Mutating a nanobody against a prophage killer protein

The target, a prophage maintenance system killer protein from Mycobacteriales: MSIEHLSGTIIEGINARIGGGLRDHEMLAGAVGRPMTSAFGQEAFPTVWDKAGVYIHSLSSTQCFSDGNKRTAWISAVTFLELNGVGLRPVMTVEAEAFVLAVSRSLFDTTDDPGRTLRRAAEWFRVNAIW

The starting nanobody, numbered sequentially rather than by an antibody scheme: QVQLQESGGGLVQAGGSLRLSCAASGNLDRYSSLGWYRQAPGKERELVAGIPRGGLFRYADSVKGRFTISRDNAKNTVYLQMNSLKPEDTAVYYCAVKLKPLVVLLRSKRYWGQGTQVTVSS

Here is the predicted structure of the unmutated complex.
């Protein structure tokens, strides 16, 4: 069973339900495509954990929607995990907001390690997953 | 409609083996996860082995190296091969699946079989 990715239609629908609206079709298309990025036959984000972190980063750090970008990012990442058979432990709202903010700002990246935030996000999803 | 039919349970001596089968309704690709859980008397139901999408199989620490989950897509069947069985493996074993969400959901519903008893004698 291969990994199923979110469509732009699903992500737009998530945002619409929380009161937003699509502002930039090209930004959304980029966010939809980024988790599937590959080079030289290798996926840049091979695991469901890596991809969940990328959904958070891409949707929360861009302005695809007029409102609710961070909440859309969180719900999209959780929906992606559920689509692929993975749940999360209960997560308090303040914890989820802090997590999304940290990822959106690339808070743990360094000059020598610009991928560090995304790897930490993937590890966070892996550790907090339930079956 | 999700229908799960378990088989293969029984009484076995310690060190023995059993293979559990779960026939699932429809094509297995309709599910986001396939799994086996167990519940011993007086204990909470626990994951034994699971197959999410993306090929990252999961096992409880207590069964690693002894149990193997697998699937046969042509037969729409999930298996649990249980080797080197121990008395602490005695439980009711449940097949479980989650459907792929049709719409955005904050949580997925898990569907359960009726269970099959595995009893491991010392």
């Amino acid at each position: 069973m291969s990994i199923e990715h979110l469509s732009g239609t699903i992500i737009e629908g998530i945002n619409a339900r929380i009161g937003g609206g699509l502002r930039d079709h090209e930004m959304l298309a980029g966010a939809v495509g980024r988790p599937m990025t590959s080079a030289f036959g290798q996926e840049a984000f091979p695991t469901v954990w890596d991809k969940a972190g990328v959904y958070i980063h891409s949707l929360s750090s861009t302005q695809c929607f007029s409102d609710g970008n961070k909440r859309t990012a969180w719900i999209s990442a959780v929906t992606f995990l559920e689509l692929n058979g993975v749940g999360l432990r209960p997560v308090m709202t303040v914890e989820a907001e802090a997590f999304v903010l940290a990822v959106s700002r690339s808070l743990f990246d360094t000059t020598d390690d610009p991928g560090r935030t995304l790897r930490r996000a993937a590890e966070w999803f892996r550790v907090n997953a339930i079956w | 409609q999700v229908q799960l039919q378990e088989s293969g349970g029984g009484l076995v001596q310690a060190g023995g083996s059993l293979r559990l089968s779960c026939a699932a309704s429809g094509n297995l690709d309709r599910y986001s996860s396939l799994g086996w859980y167990r519940q011993a008397p007086g204990k909470e139901r626990e994951l034994v082995a699971g197959i999410p999408r993306g090929g990252l199989f999961r096992y409880a620490d207590s069964v690693k190296g002894r149990f193997t989950i697998s699937r046969d897509n042509a037969k729409n069947t999930v298996y649990l091969q249980m080797n080197s069985l121990k008395p602490e493996d005695t439980a009711v074993y449940y097949c479980a699946v989650k459907l792929k969400p049709l719409v955005v959901l904050l949580r997925s519903k898990r569907y359960w079989g009726q269970g099959t008893q595995v009893t491991v004698s010392s």

The starting site combined the target's N-terminus, a helix and loop running from Glu82 to Gly85, and the C-terminal Trp131. The nanobody's Arg53 and Lys100 formed salt bridges with target Glu4, while its framework and CDR2 gathered around Trp131. All structures and binding outcomes here were predicted, with no measurements behind them. Each design was compared with its parent, the best sequence up to that point.

The first design combined p.Arg53Trp, p.Gly54Lys, p.Pro101Leu and p.Leu105Gln. Arg53 had engaged target Met1, Ser2, Glu4 and Asn84, Gly54 had bonded to Met1's backbone, Pro101 had rested on Glu82 and Leu83, and Leu105 had grazed Thr79. This was a far poorer predicted binder. It could not be placed reliably, leaving the cause open, although tryptophan cannot replace a salt bridge.

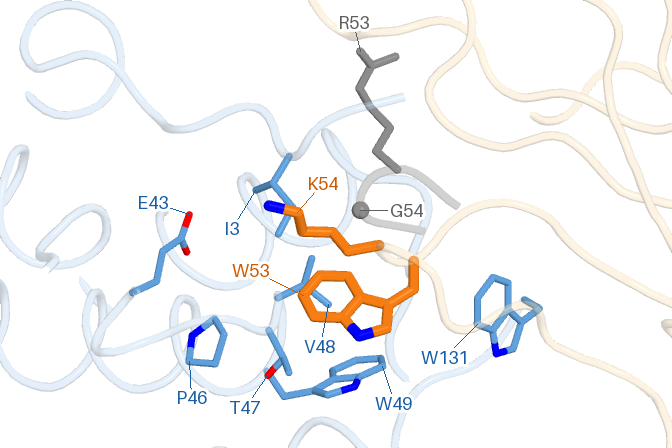
p.Arg53Trp and p.Gly54Lys, overlaid on the parent's pose, are shown with old side chains gray, new ones orange and target residues, including Ile3, Val48 and Trp49, blue. Each close-up shows one of several predicted models, with close polar atoms joined by dashes; some don't hold up in repeat predictions, and the text doesn't count them.

Next came p.Pro52Ser in CDR2 and p.Arg110Tyr in CDR3. The proline had lain against target Trp131, and the arginine had bonded to its backbone. The pair was predicted to boost binding and became the parent. Both new residues touched Trp131, and Ser52 also hydrogen-bonded to the backbone of target Gly85. Serine's hydroxyl may have suited that loop, but neither mutation was tried alone.

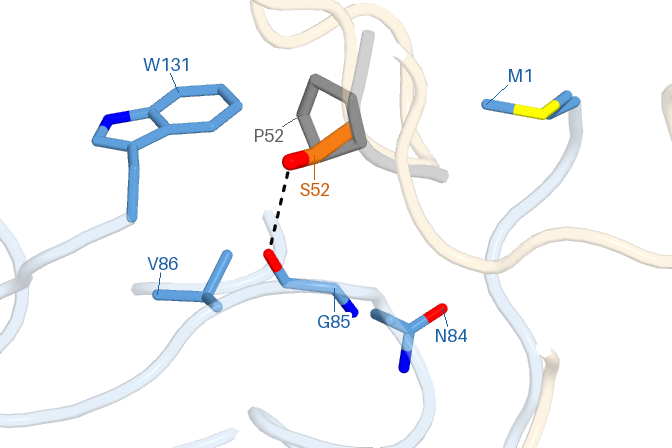
p.Pro52Ser is shown with target Gly85 and Trp131.

With p.Arg53Lys and p.Val104Thr, the changes fell on the arginine at the target's N-terminus and a CDR3 valine touching target Ile10 and Ile14. They were predicted to destabilize the complex greatly. Lys53 kept the Glu4 salt bridge but lost the hydrogen bond to Ser2, and Thr104 left both isoleucines. Charge alone may have been insufficient at 53, or threonine too polar for a hydrophobic patch.

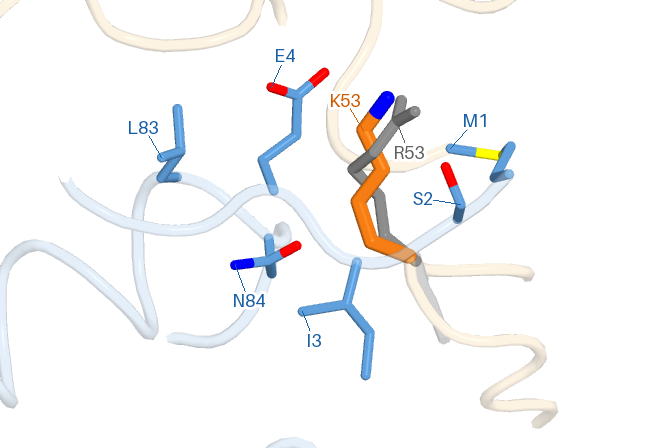
p.Arg53Lys is shown with target Met1, Ser2, Glu4 and Asn84.

In CDR1, p.Ser32Ile and p.Ser33Lys replaced serines that had touched target Asn84 and brushed Gly85, respectively. This design was a better predicted binder and took over as parent. Both larger residues met Gly85, and Lys33 reached Trp131, probably filling space the serines had left open. Framework Tyr37 gained a hydrogen bond to Trp131, Gly54 switched its backbone bond to target Asn84, and Ser52 lost its bond to Gly85.

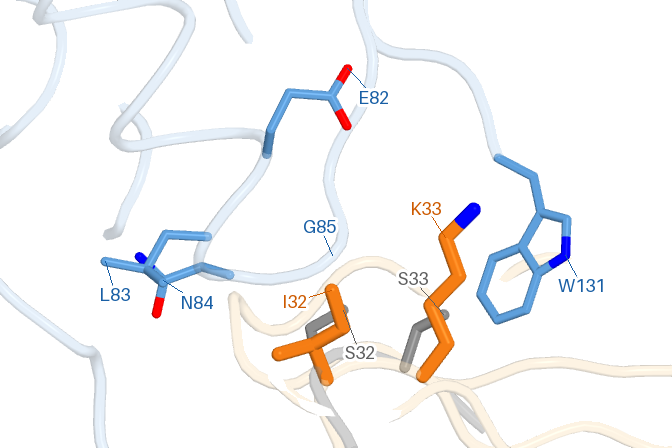
p.Ser32Ile and p.Ser33Lys appear with target Asn84, Gly85 and Trp131.

Another design carried p.Leu28Tyr, p.Lys33Gln, p.Gly54Ser and p.Leu56Tyr. Leu28 had skimmed target Met1, Lys33 and Gly54 held the contacts just described, and Leu56 had sat against target Val86 and Trp131. The set was predicted to be strongly deleterious, and the parent stayed. Tyr56 spread across target Trp49 and Ala129 to Trp131, while Leu34 slipped off Met1 and Arg53 fitted less closely against Ser2 and Glu4. The added bulk may have loosened the N-terminal grip.

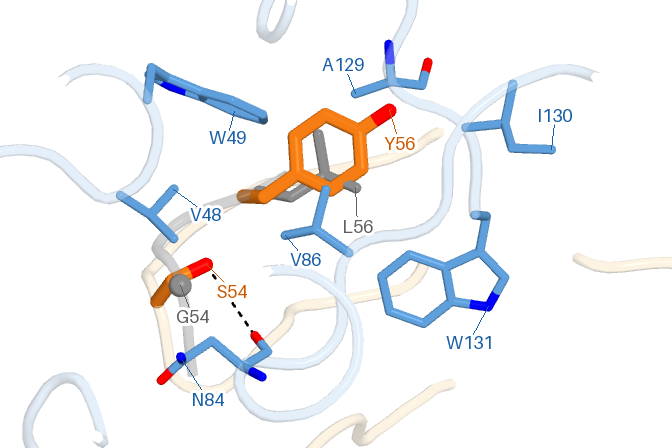
p.Leu56Tyr and p.Gly54Ser appear with target Val48, Trp49, Asn84 and Trp131.

The mutations p.Tyr31Phe and p.Leu56Gly altered a tyrosine at the fringe of target Met1 and that same leucine. Together they were predicted to diminish binding sharply. Phe31 settled against Met1, but Gly56 held no lasting contact, and Leu34 lost Met1. Uncovering the target's hydrophobic Val86 and Trp131 was a plausible cost.

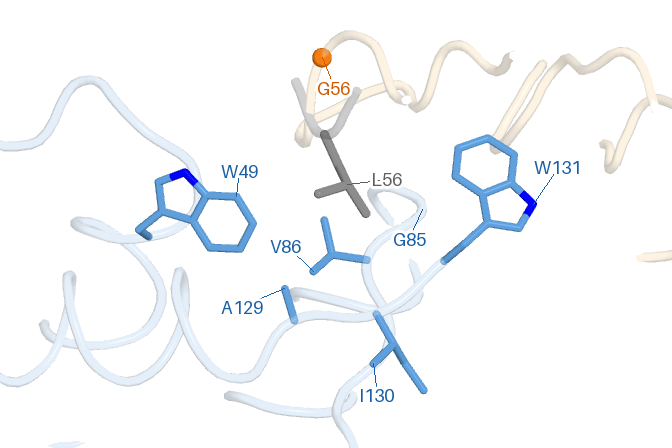
p.Leu56Gly is shown with target Trp49, Val86 and Trp131.

Then p.Leu56Gly was paired with p.Arg58Lys, at a CDR2 arginine that had touched target Trp131 and bonded to Ala129's backbone. The result was a poorer predicted binder. Lys58 kept only Trp131, Gly56 again offered nothing, and Arg53 lost its backbone bond to target Asn84. The missing leucine was the shared suspect in both designs.

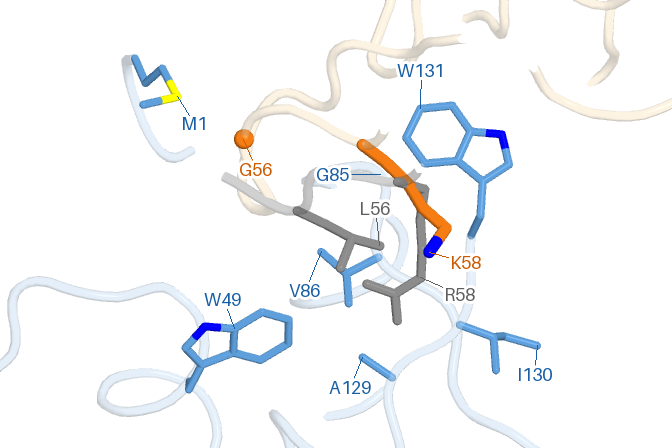
p.Leu56Gly and p.Arg58Lys are shown with target Val86, Ala129 and Trp131.

Arg58 changed again in p.Arg58Ile, alongside p.Val103Thr at a CDR3 position without stable target contact. This combination was predicted to be neutral and was not kept. Ile58 still touched target Trp131, and Thr103 stayed clear, suggesting that the Ala129 hydrogen bond was dispensable.

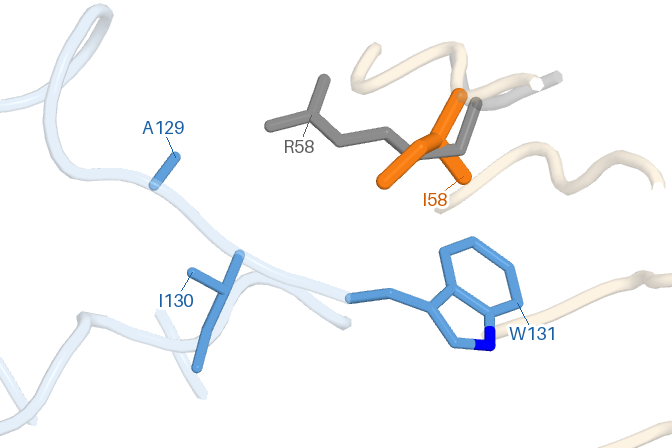
p.Arg58Ile appears with target Ala129, Ile130 and Trp131.

Gly50 and Tyr110, each only glancing off target Trp131, were changed by p.Gly50Lys and p.Tyr110Phe. Predicted binding fell steeply. Lys50 pressed against Trp131 and bonded to its backbone, but the nanobody's Lys33, Tyr37 and Leu47 all lost their hold on it, and Phe110 had no lasting contact. The lysine probably crowded a space that glycine had kept open.

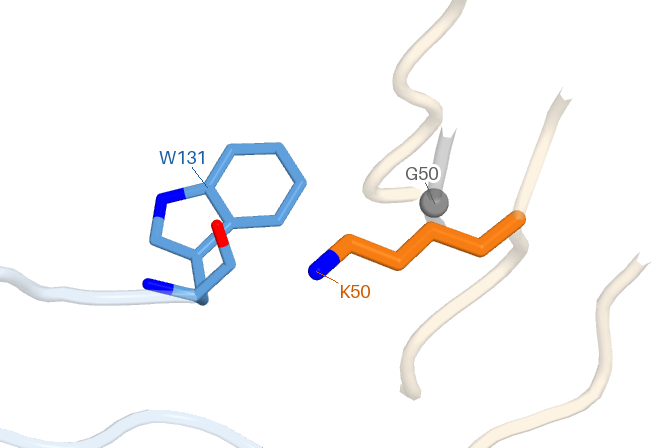
p.Gly50Lys is shown with target Trp131.

In CDR3, p.Leu105Ala and p.Tyr110Asn shrank residues that had lightly touched target Ile14 and Thr79, and Trp131, respectively. Predicted binding was essentially unchanged, and the parent remained. Neither replacement kept a contact, so the old side chains had probably contributed little.

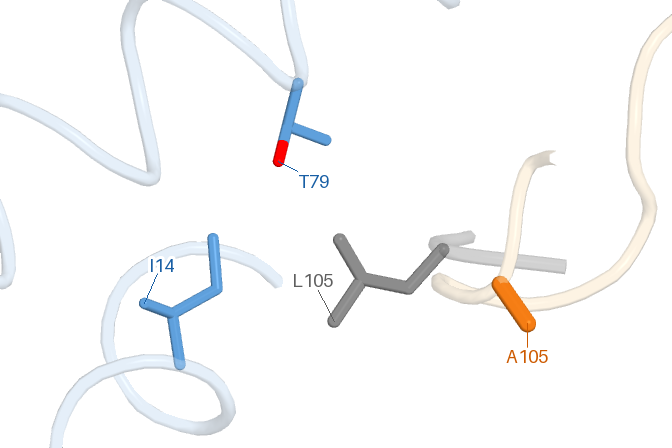
p.Leu105Ala is shown with target Ile14 and Thr79.

A broader design joined p.Leu34Phe, p.Arg53Val, p.Gly54His and p.Tyr110Leu. Leu34 had contacted target Met1, Arg53 the N-terminus and Asn84, Gly54 the Asn84 backbone, and Tyr110 the edge of Trp131. It was a much poorer predicted binder. His54 found target Val48 and Val86, but Phe34 left Met1 and Val53 merely brushed Asn84. Losing the N-terminal contacts, salt bridge included, likely outweighed the additions.

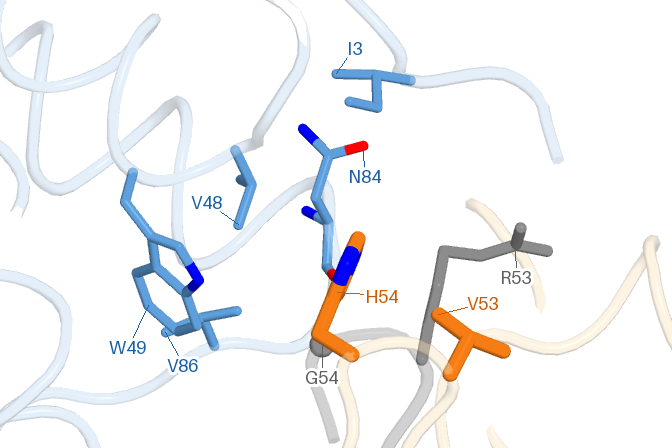
p.Arg53Val and p.Gly54His appear with target Val48, Asn84 and Val86, the old binder overlaid on the new pose.

The CDR2 pair p.Arg53Tyr and p.Leu56Ile replaced the partner of target Glu4 and the leucine covering Val86 and Trp131. It was predicted to be severely deleterious. Tyr53 hydrogen-bonded to Glu4, but both its salt bridge and that of Lys100 were gone, and Ile56 shifted to target Val48 and Trp49. A neutral hydroxyl was probably a weak substitute for positive charge.

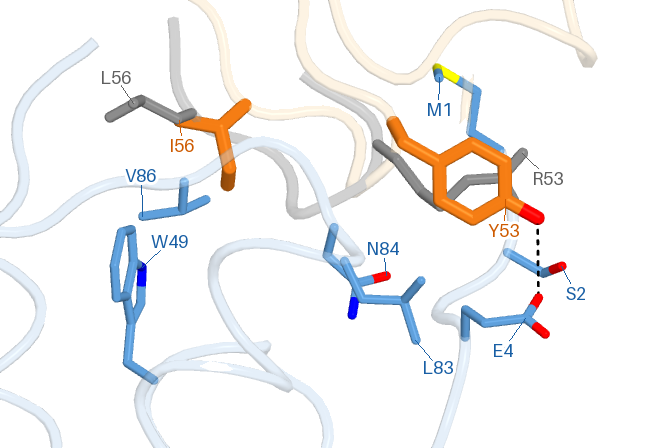
p.Arg53Tyr and p.Leu56Ile appear with target Glu4, Trp49, Asn84 and Val86.

Back in CDR1, p.Leu28Ala and p.Leu34Ile changed leucines that had met target Met1 loosely and closely, respectively. They were predicted to destabilize the complex. Neither new residue touched Met1, and Ile34 only grazed Trp131. Leucine's shape at 34 may have mattered, though the alanine could share the blame.

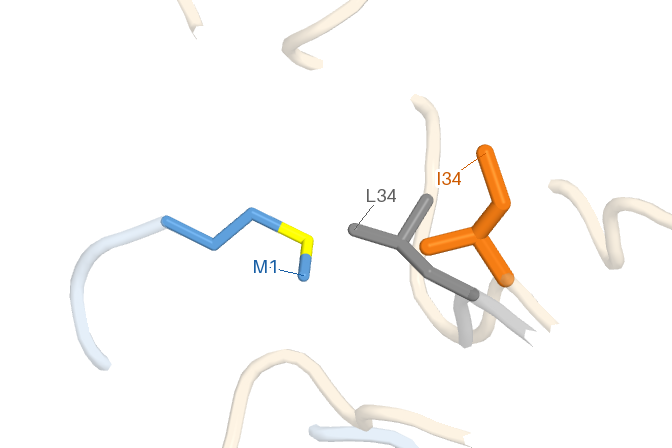
p.Leu34Ile is shown with target Met1.

In another design, p.Leu28Ala accompanied p.Asp29Lys, at an aspartate that had skirted target Met1 and Ser2. This was predicted to diminish binding. Although a lysine might seem attractive near target Glu4, neither replacement held a contact, and Arg53 fitted less closely against Glu4. These small changes did not clearly explain the drop.

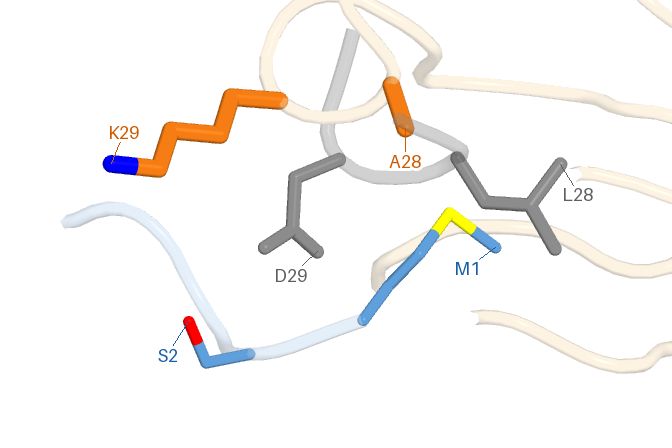
p.Asp29Lys and p.Leu28Ala are shown with target Met1 and Ser2.

The mutations p.Tyr31Arg and p.Gly50Pro struck residues in faint contact with target Met1 and Trp131, respectively. The design was a far poorer predicted binder. No trustworthy pose emerged. Proline might have distorted the strand or crowded Trp131, but that was conjecture.

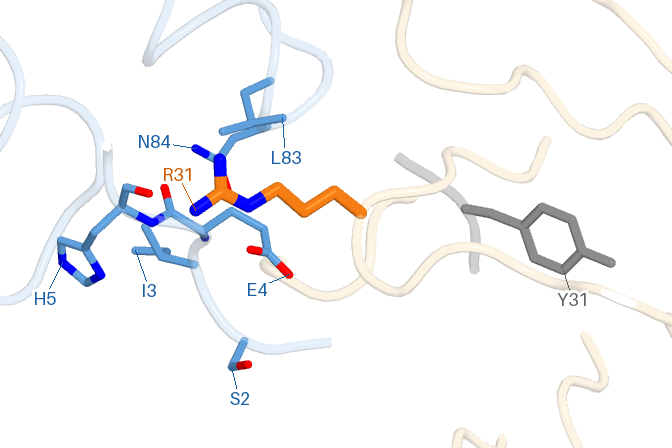
p.Tyr31Arg, overlaid on the parent's pose, appears with target Ser2, Glu4 and Asn84.

Next, p.Arg58Ile and p.Val103Thr returned with p.Leu105Trp and p.Arg107Gly. Arg58 had engaged target Ala129 and Trp131, Leu105 had brushed Ile14 and Thr79, and the other two had lacked stable contacts. The set was predicted to be beneficial and became the parent. Trp105 lay along the target helix at Gly13, Ile14 and Arg17, where glycine leaves room for a broad ring. Since the first two mutations had been neutral together, tryptophan was the likeliest contributor, although Gly107 could have helped by reshaping the loop.

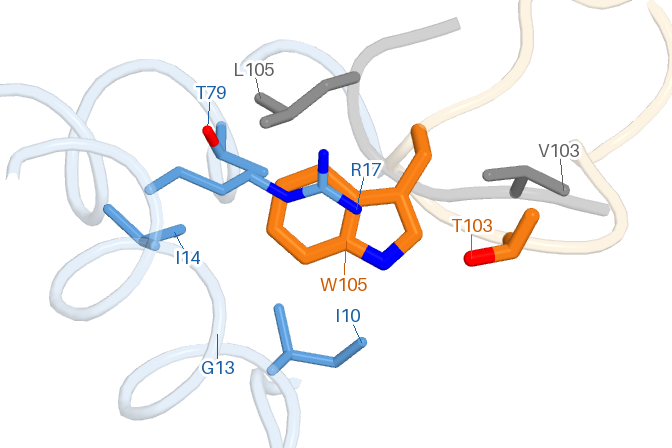
p.Leu105Trp and p.Val103Thr appear with target Gly13, Ile14 and Arg17.

With p.Tyr31Asp and p.Ser52Asp, acids replaced residues that had skimmed target Met1 and rested on Gly85. They were predicted to destabilize the complex severely, and the parent was retained. The pose was too uncertain to interpret, though negative charge may have been unwelcome at a site containing target Glu4 and Glu82.

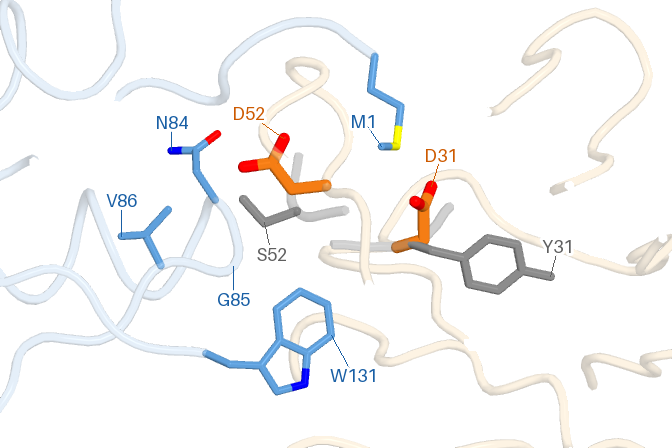
p.Ser52Asp and p.Tyr31Asp, overlaid on the parent's pose, appear with target Met1, Gly85 and Trp131.

The best design overall carried p.Ser32Ile, p.Ser33Lys, p.Pro52Ser, p.Arg58Ile, p.Val103Thr, p.Leu105Trp, p.Arg107Gly and p.Arg110Tyr. It was a far better predicted binder than the start, with a confidently modelled interface.

Its sequence: QVQLQESGGGLVQAGGSLRLSCAASGNLDRYIKLGWYRQAPGKERELVAGISRGGLFIYADSVKGRFTISRDNAKNTVYLQMNSLKPEDTAVYYCAVKLKPLTVWLGSKYYWGQGTQVTVSS

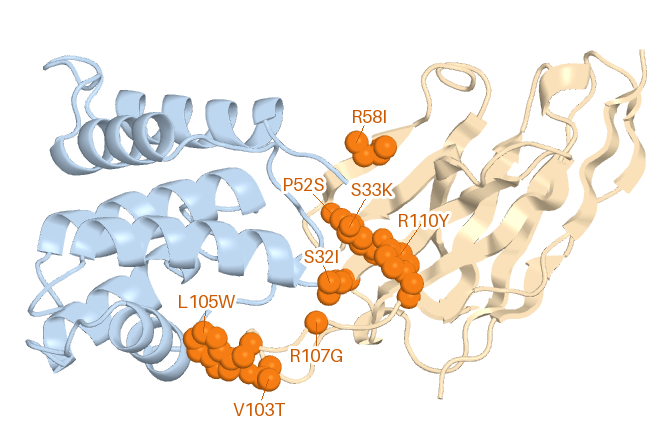
The whole final complex shows the target in pale blue, the binder in pale orange and side chains that differ from the start as orange spheres.

For this target, the predictions favored a grip on both termini and the surface between them. At the target's N-terminus, they favored nanobody Arg53 for its charge and hydrogen bonding, Lys100 as another partner for Glu4, and Leu34 against Met1. Around target Gly85 and Trp131, they favored the larger Ile32 and Lys33, small residues at 50, 52 and 54, and leucine at 56, supported by framework Tyr37 and Leu47. On the target's Ile10 to Arg17 helix, they favored hydrophobic Val104 and a broad aromatic at 105. Positions 58 and 110 looked more tolerant.

The predictions disfavored designs that replaced Arg53 or Leu56, enlarged Gly50 or Gly54, or put charge at 31 or an acid at 52. Because mutations always came in groups, these preferences remained inferences, but new contacts repeatedly failed to pay when established ones were lost.